Designing a minibinder against a Eubacteriales recombinase family protein

This site on a recombinase family protein from Eubacteriales posed a mixed chemical problem. An exposed strand edge offered backbone hydrogen bonds, a neighbouring helix offered nonpolar surface, and charged side chains bordered both. Every gain, loss or lack of change described here was estimated by computation, as was every structure, and none was measured.

Target sequence: METPVRIAIYTRVDTADQADIAFNFQERLLEAYAKKQGYEVVVSIRDIGNGLSCDRLGLNALLEISPHQVQGVLVKNVDRIGRDLIQVKNWIEQFETPGRKVLSMDDSMTFIRAIQRS

Starting binder, 82 residues: QPVEYFSRKEILRELLRILLRLLEELLREAEEKGKPRRATLTVEEEEVEDESGRRPVRYYRIRLRRDGGEPEVIYEFYEYEQ

The predicted pose of the binder on its target:
């Protein structure tokens, strides 16, 4: 029996004005990408808020979902997580426990994970 | 009317409870119906002033849309300063 990888998709827009249009655009791209990769999207988390801090309720809720139920989160690019790469990297490290991965359409996650302070 | 305020930890606890119930329902429905069902959780936060007008507080509105349905507001609350 085939068990598909279950993922969340995560989107963010800065303000509520015309947020539905922007969310729908991002989600359409993410759902097409997920289908091509064979991922099953089980939940969509949408945050309305700027990316200056990764301390947002939607991102925090993703950290708490069981890795048995959701094995990944897919974003269009990592700036949806936040605008500060140090904070983004910290969030990714918190999310990526065994059995969970951050996935991105537009970024090399290998490169993102390799970024070091120096 | 009094406005309910919550700490960030209380807000996260409530959101987690909503998400866990939602995931359990989706998994149960998928088993019974043979197809996954999807839900969308939208978190909107807005900075407003408290009742005294001295300090910003955060207002949250959480909407849930089940696959094929209309979005509904399921929670509204304020986060108080620590």
């Amino acid at each position: 029996m085939e068990t598909p990888v279950r993922i969340a998709i995560y989107t963010r827009v800065d303000t509520a004005d015309q947020a539905d249009i922007a969310f729908n655009f991002q989600e359409r791209l993410l759902e097409a990408y997920a289908k091509k990769q064979g991922y099953e999207v089980v939940v969509s988390i949408r945050d309305i808020g700027n990316g200056l801090s990764c301390d947002r309720l939607g991102l925090n809720a993703l950290l708490e979902i069981s890795p048995h139920q959701v094995q990944g989160v897919l974003v269009k690019n990592v700036d949806r997580i936040g605008r500060d790469l140090i904070q983004v990297k910290n969030w990714i490290e918190q999310f990526e426990t065994p059995g969970r991965k951050v996935l991105s359409m537009d970024d090399s996650m290998t490169f993102i994970r390799a970024i070091q302070r120096s | 009317q009094p406005v309910e305020y919550f700490s960030r930890k209380e807000i996260l606890r409530e959101l987690l409870r909503i998400l866990l119930r939602l995931l359990e329902e989706l998994l149960r429905e998928a088993e019974e119906k043979g197809k996954p069902r999807r839900a969308t959780l939208t978190v909107e936060e807005e900075e407003v002033e408290d009742e005294s007008g001295r300090r910003p507080v955060r207002y949250y509105r959480i909407r849930l849309r089940r696959d094929g349905g209309e979005p509904e507001v399921i929670y509204e609350f304020y986060e108080y300063e620590q």

In the starting model, the binder's first strand paired with the target's strand edge, with A39, L41 and V43 making backbone hydrogen bonds along target S44, R46 and I48. Its first helix laid I11, L12, L15, L16, L19, L23 and L27 across a surface that included target L57, A61, I65 and V70. Salt bridges joined R8 to target D55 and R38 to target E31.

Each design was made from, and compared with, the best one so far, called the baseline. Residues belong to the binder unless marked as the target's.

1. E47L left predicted binding about the same. Neither glutamate nor leucine at this first-strand position held a steady contact with the target, so the added nonpolar surface had no evident partner. Elsewhere, L20 gained packing on target A61 and E64 while R8 lost its salt bridge, among other shifts with no clear net effect.

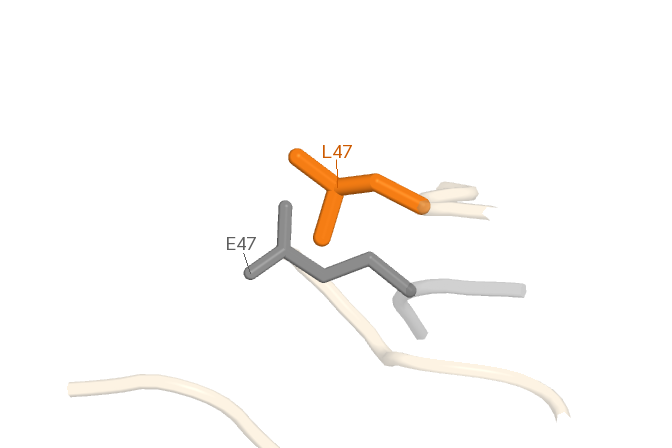
Close-up of E47L, with the old side chain gray and the new one orange; target residues, blue when present, are too distant to be drawn. The close-ups each come from a single predicted structure, whose polar contacts are dashed; the text counts only contacts that most of the models share.

2. L16I/L19F was predicted to bind about as tightly as the baseline. On the helix, I16 added target A61 to the existing contact with target E64. The larger F19 kept target I45, A61 and I65 and also reached target V43 and L62. There was apparently room for an aromatic ring, but touching more residues brought no advantage.

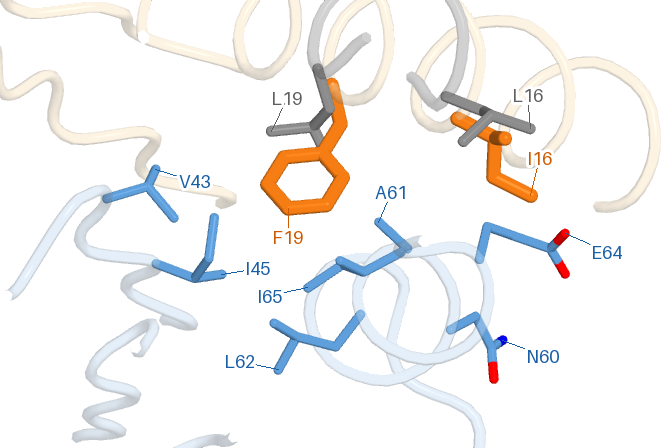
Close-up of L16I/L19F with target V43, I45, N60, A61, L62, E64 and I65.

3. With L41A/E45M, the design was predicted to bind more weakly. A41 kept the backbone hydrogen bonds to target S44 and R46 but no longer reached target I45, and M45 only grazed target I48. The binder shifted, and several helix contacts changed. Removing the leucine may have loosened packing beside the paired strands, although neither substitution was tried alone.

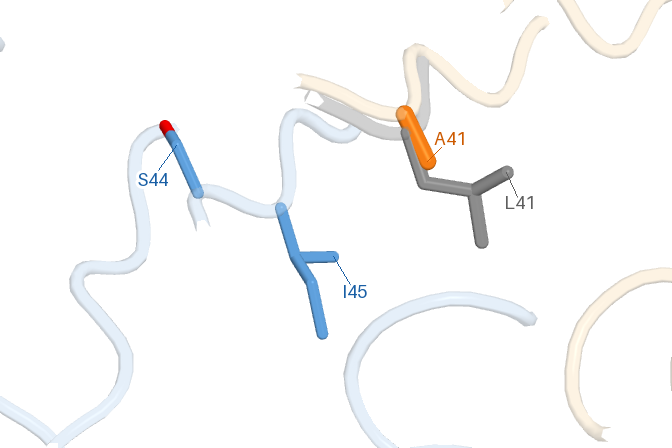
Close-up of L41A with target S44 and I45.

4. L27Y/V43Y weakened predicted binding. On the helix, Y27 retained target R6 but lost target Q69. On the strand, Y43 kept the backbone bonds and the contact with target L57, and added target I45 and G58. Either the lost helix contact or an awkward fit of the bulky rings could have been responsible.

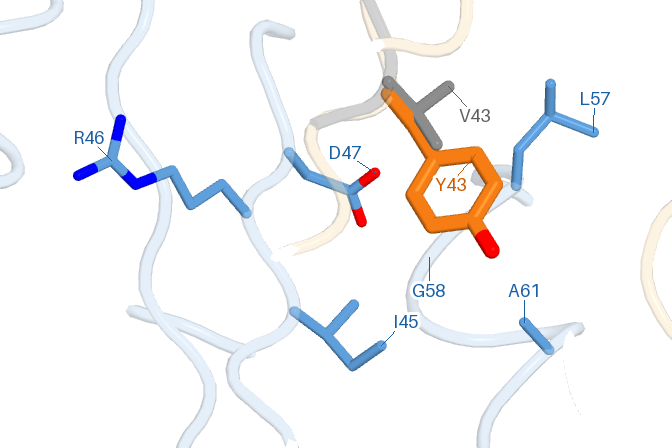
Close-up of V43Y with target I45, R46, D47, L57, G58 and A61.

5. I74V was predicted to bind more tightly and became the baseline. Position 74 lay on the third strand, without a steady target contact before or after. Elsewhere, L20 gained target I65 and R38 gained target V42, while I11 lost target L57. Removing a carbon may have altered how the binder's own fold settled, but the contacts gave no direct explanation.

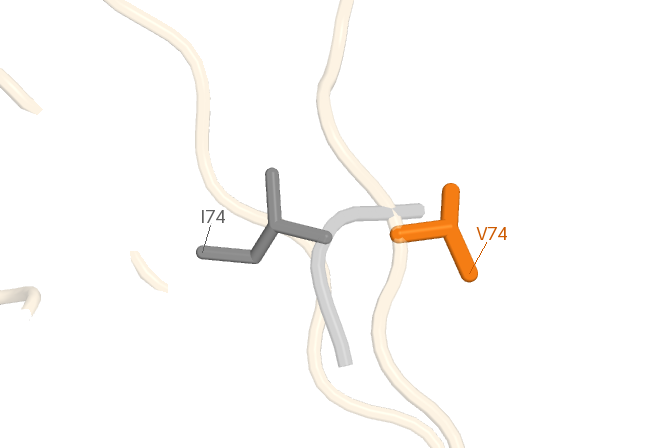
Close-up of I74V, with no target residue near enough to be drawn.

6. V43R/I62V was predicted to bind much more weakly. The complex could not be modelled reliably, so its new contacts were unknown. V43 had bonded to the backbone of target R46 and I48 and rested against target L57, whereas I62, on the second strand, had no lasting target contact. A long, charged residue in the paired strand was the likelier culprit, though this pair could not establish that.

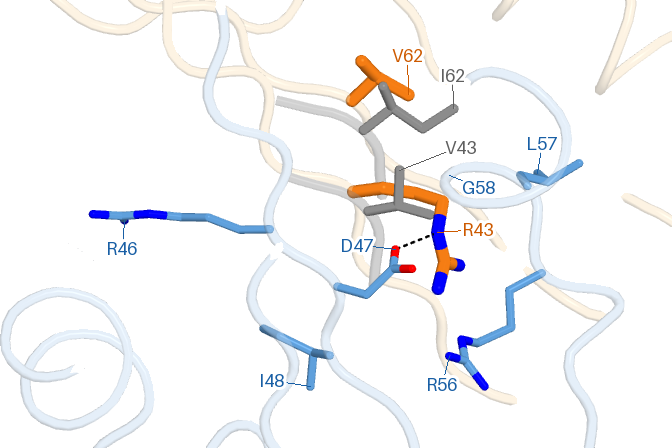
Close-up of V43R/I62V with target R46, D47, I48, R56, L57 and G58.

7. E29A gave a design predicted to bind more weakly. Neither residue at this helix position engaged the target steadily, and I11, L12 and L19 even gained packing on target L57, A61 and I45, respectively. The substitution removed a negative charge, but the contacts did not account for the loss.

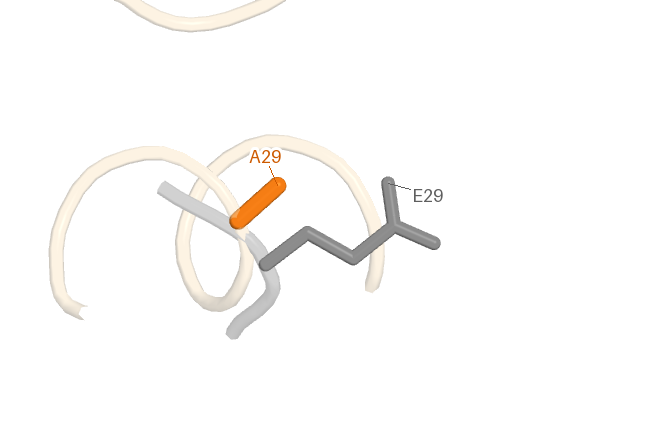
Close-up of E29A, with no target residue near enough to be drawn.

8. For V43T/E44V, predicted binding was weaker. T43 preserved the strand pairing and the contact with target L57 and added a hydrogen bond to target D47, while V44 still lay against target I48. However, L20 lost target I65, and R38 lost target V41 and V42. Threonine resembles valine in shape, so the cost of partly burying its hydroxyl was one possible cause, with V44 another.

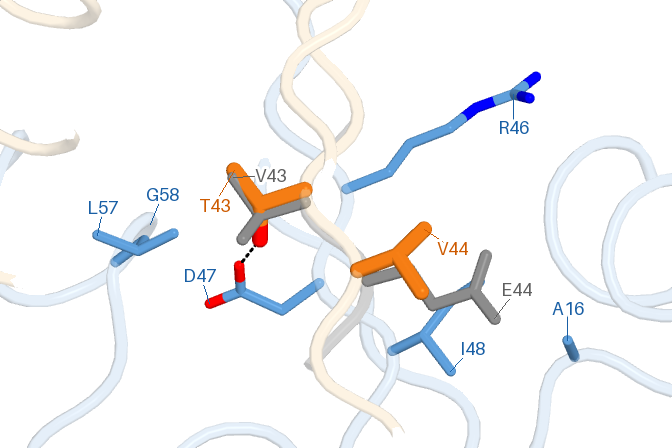
Close-up of V43T/E44V with target A16, R46, D47, I48, L57 and G58.

9. L27K/E44D was predicted to bind far more weakly. L27 had rested against target Q69, but lysine found no stable partner. The shorter D44 still touched target I48. Replacing a nonpolar helix contact with a positive charge near target R6 plausibly did the damage, though a contribution from aspartate, which is poorly suited to strands, could not be excluded.

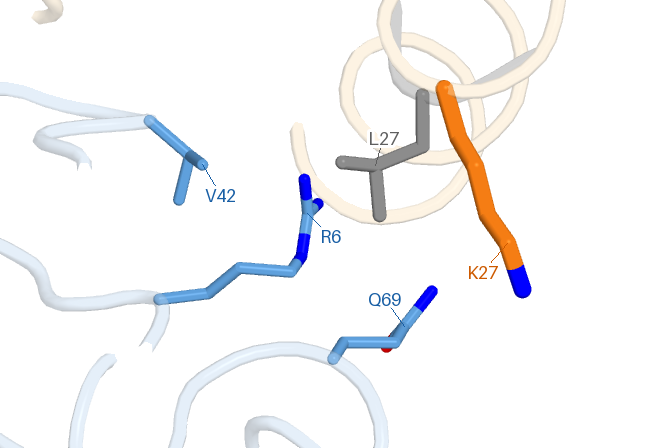
Close-up of L27K with target R6, V42 and Q69.

10. E4P reduced predicted binding. This loop position near the N terminus made no persistent target contact in either form. I11 and L19 gained packing on target L57 and I45, while L20 lost target I65. Proline restricts the backbone and may have affected the approach to the helix, but the cause remained unclear.

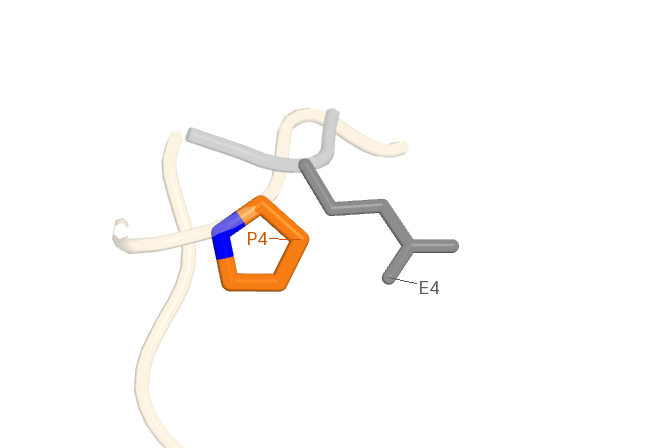
Close-up of E4P, with no target residue near enough to be drawn.

11. With L15V/L16T, the design was predicted to bind more tightly, and both substitutions joined I74V in the baseline. V15 still met target L57, and T16 kept target E64 while giving up target A61. New packing appeared between L19 and target I45, L23 and target V70, and R38 and target E31. Together, the smaller side chains may have let the rest of the helix seat better.

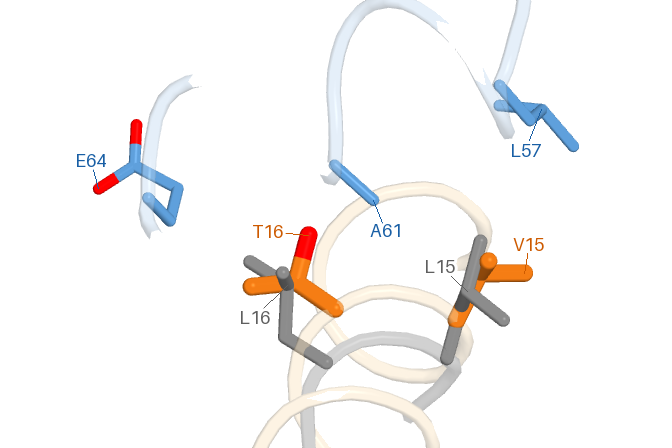
Close-up of L15V/L16T with target L57, A61 and E64.

12. T16A/E44L made no appreciable difference to predicted binding. A16 touched target E64 as threonine had, and L44 took over glutamate's contact with target I48. Unless opposing effects cancelled, neither the hydroxyl at 16 nor the negative charge at 44 was essential.

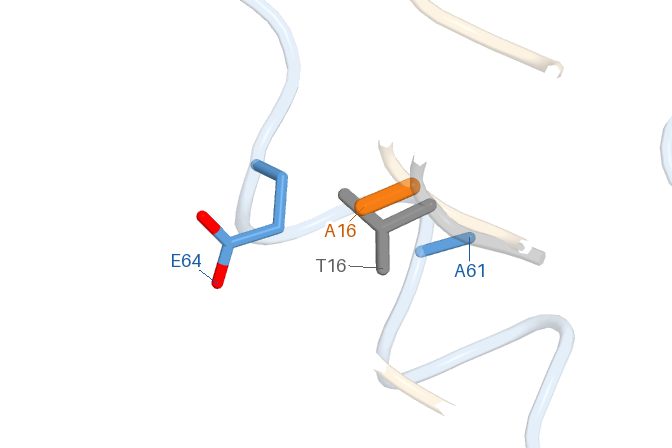
Close-up of T16A with target A61 and E64.

13. T16V/E44T came out about level with the baseline in predicted binding. V16 touched target A61 as well as target E64, and T44 maintained the packing on target I48. R65 no longer sat close to the similarly charged target R46, yet that apparent relief brought no net benefit. Both substituted positions again seemed tolerant of different chemistry.

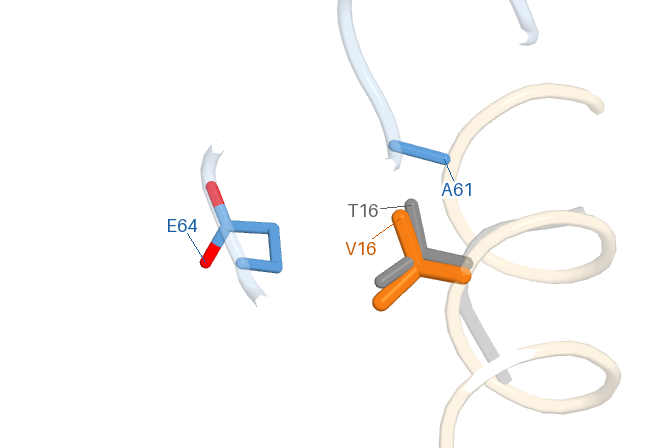
Close-up of T16V with target A61 and E64.

14. L12I left predicted binding essentially unchanged. Both isomers lay against target L57 and N60 from the helix, consistent with a conservative exchange. I11 regained target L57 and E45 added a backbone hydrogen bond to target I48, but these additions did not displace the baseline.

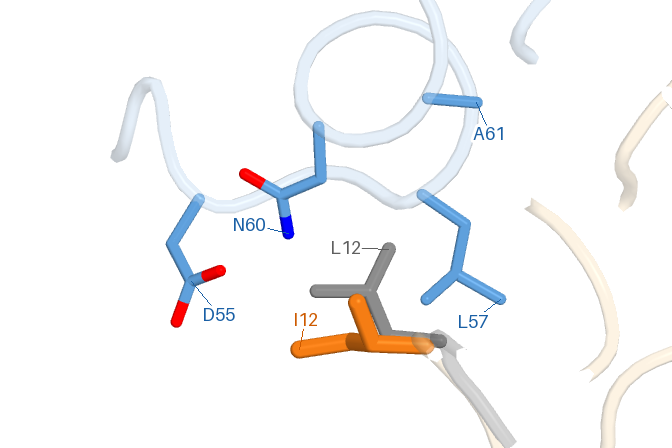
Close-up of L12I with target D55, L57, N60 and A61.

15. Y60N was predicted to be neutral. On the second strand, the smaller, polar asparagine still touched target L57, as tyrosine had, and I11 gained a contact with the same residue. The aromatic ring therefore seemed dispensable, perhaps because other binder side chains also covered that leucine.

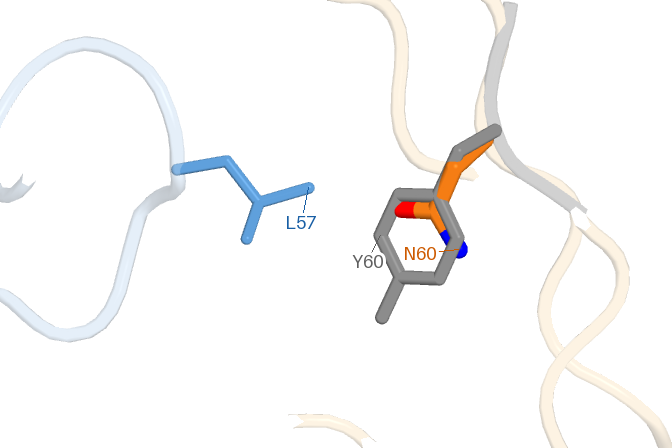
Close-up of Y60N with target L57.

16. L12S/A39G was predicted to bind more tightly, and the pair was carried forward. S12 only brushed target L57 and N60, where leucine had packed. G39 kept the backbone hydrogen bond to target S44 and added one to target V42. T16 gained target A61 and L27 gained target V42, while L41 lost target I45. Glycine's flexibility and small size may have allowed the strand pairing to extend, but its effect was not separated from that of serine.

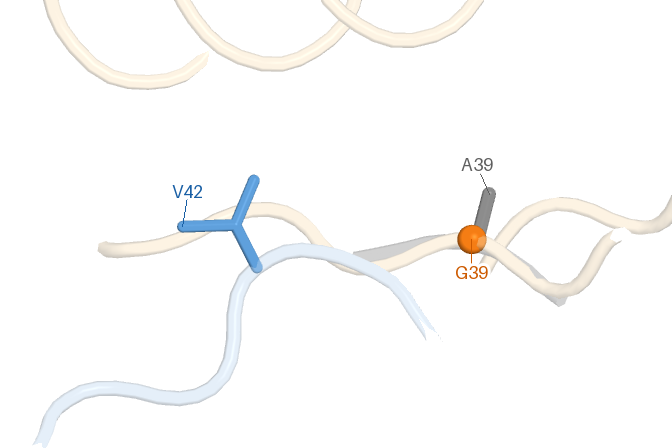
Close-up of A39G with target V42.

17. V43R, on its own, was predicted to bind much more weakly. Arginine retained the backbone bonds and the contact with target L57, and added a salt bridge to target D47 and a hydrogen bond to the backbone of target I48. It also brought its positive charge close to target R56. Repulsion, crowding or the cost of removing water from the charge probably outweighed the new bonds, which supported the suspicion raised in design 6.

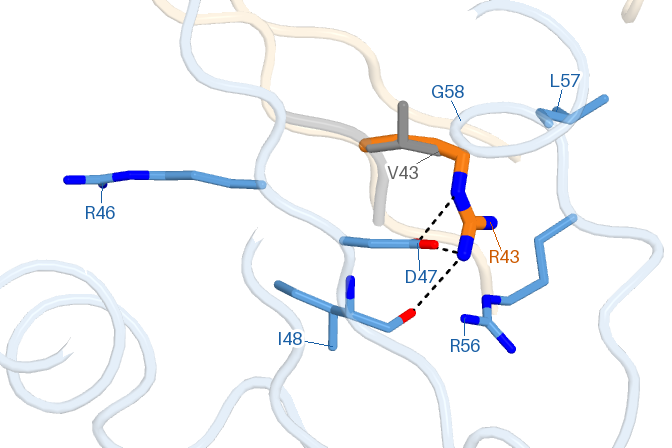
Close-up of V43R with target R46, D47, I48, R56, L57 and G58.

18. After L22F/E24R, predicted binding stayed about the same. F22 settled against target V43, which leucine had only skimmed. R24 just reached target Q69, whereas glutamate had had no steady partner. These helix positions appeared to lie at the rim of the interface, where extra contact counted for little.

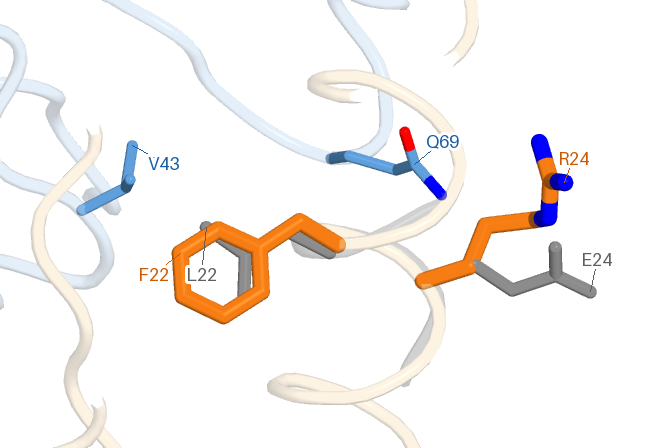
Close-up of L22F/E24R with target V43 and Q69.

19. G39A/E44A was predicted to bind far more weakly. A39 lost the backbone bonds to target V42 and S44, and A44 no longer held target I48. On the helix, L23 lost target V42 and Q69, and L27 lost target V42. Alanine at 39 had paired with target S44 in earlier baselines, so the reversal alone might not explain so large a drop. Weakening both ends of the paired segment, with S12 now present, may have done so.

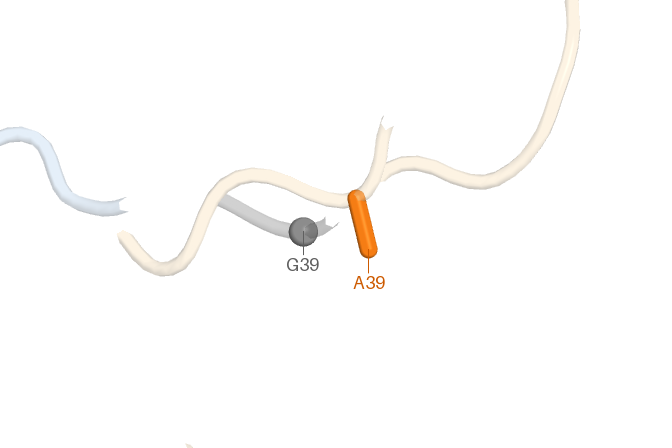
Close-up of G39A, with the old binder laid onto the new pose and no target residue near enough to be drawn.

The best overall was design 16, which carried L12S/L15V/L16T/A39G/I74V. It was predicted to bind far more tightly than the starting binder, and its interface was modelled with confidence.

Final sequence: QPVEYFSRKEISREVTRILLRLLEELLREAEEKGKPRRGTLTVEEEEVEDESGRRPVRYYRIRLRRDGGEPEVVYEFYEYEQ

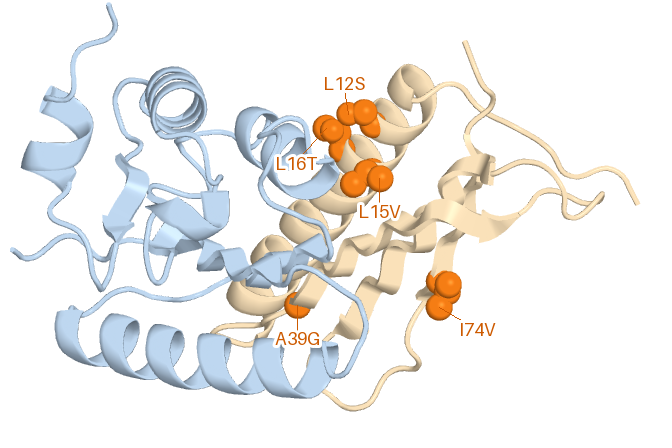
The whole final complex, with the target pale blue, the binder pale orange and the side chains that differ from the start shown as orange spheres.

Against this target, the predictions favored a paired strand with a closely seated helix beside it. Binder positions 39, 41 and 43 supplied backbone hydrogen bonds along target V42, S44, R46 and I48. The preferred combination was glycine at 39, leucine at 41 and a compact, nonpolar valine at 43, although the evidence for the first two came from paired substitutions. At 44, glutamate, leucine and threonine all served against target I48.

On the helix, the favored design had small residues at 12, 15 and 16, followed by leucines at 19, 20, 23 and 27 covering the surface around target V42, I45, A61, I65, Q69 and V70. Arginines at 8 and 38 complemented target D55 and E31, though neither was varied.

The clearest thing to avoid was arginine at 43. Designs with tyrosine or threonine there, lysine or tyrosine at 27, alanine at 41, or alanines at both 39 and 44 also fared worse, with the blame unresolved within each pair. Positions away from the interface mattered too, as E4P, E29A and I74V showed. Every retained substitution made a side chain smaller, suggesting that the predictions favored close fit and intact strand pairing over added bulk or extra polar side-chain bonds.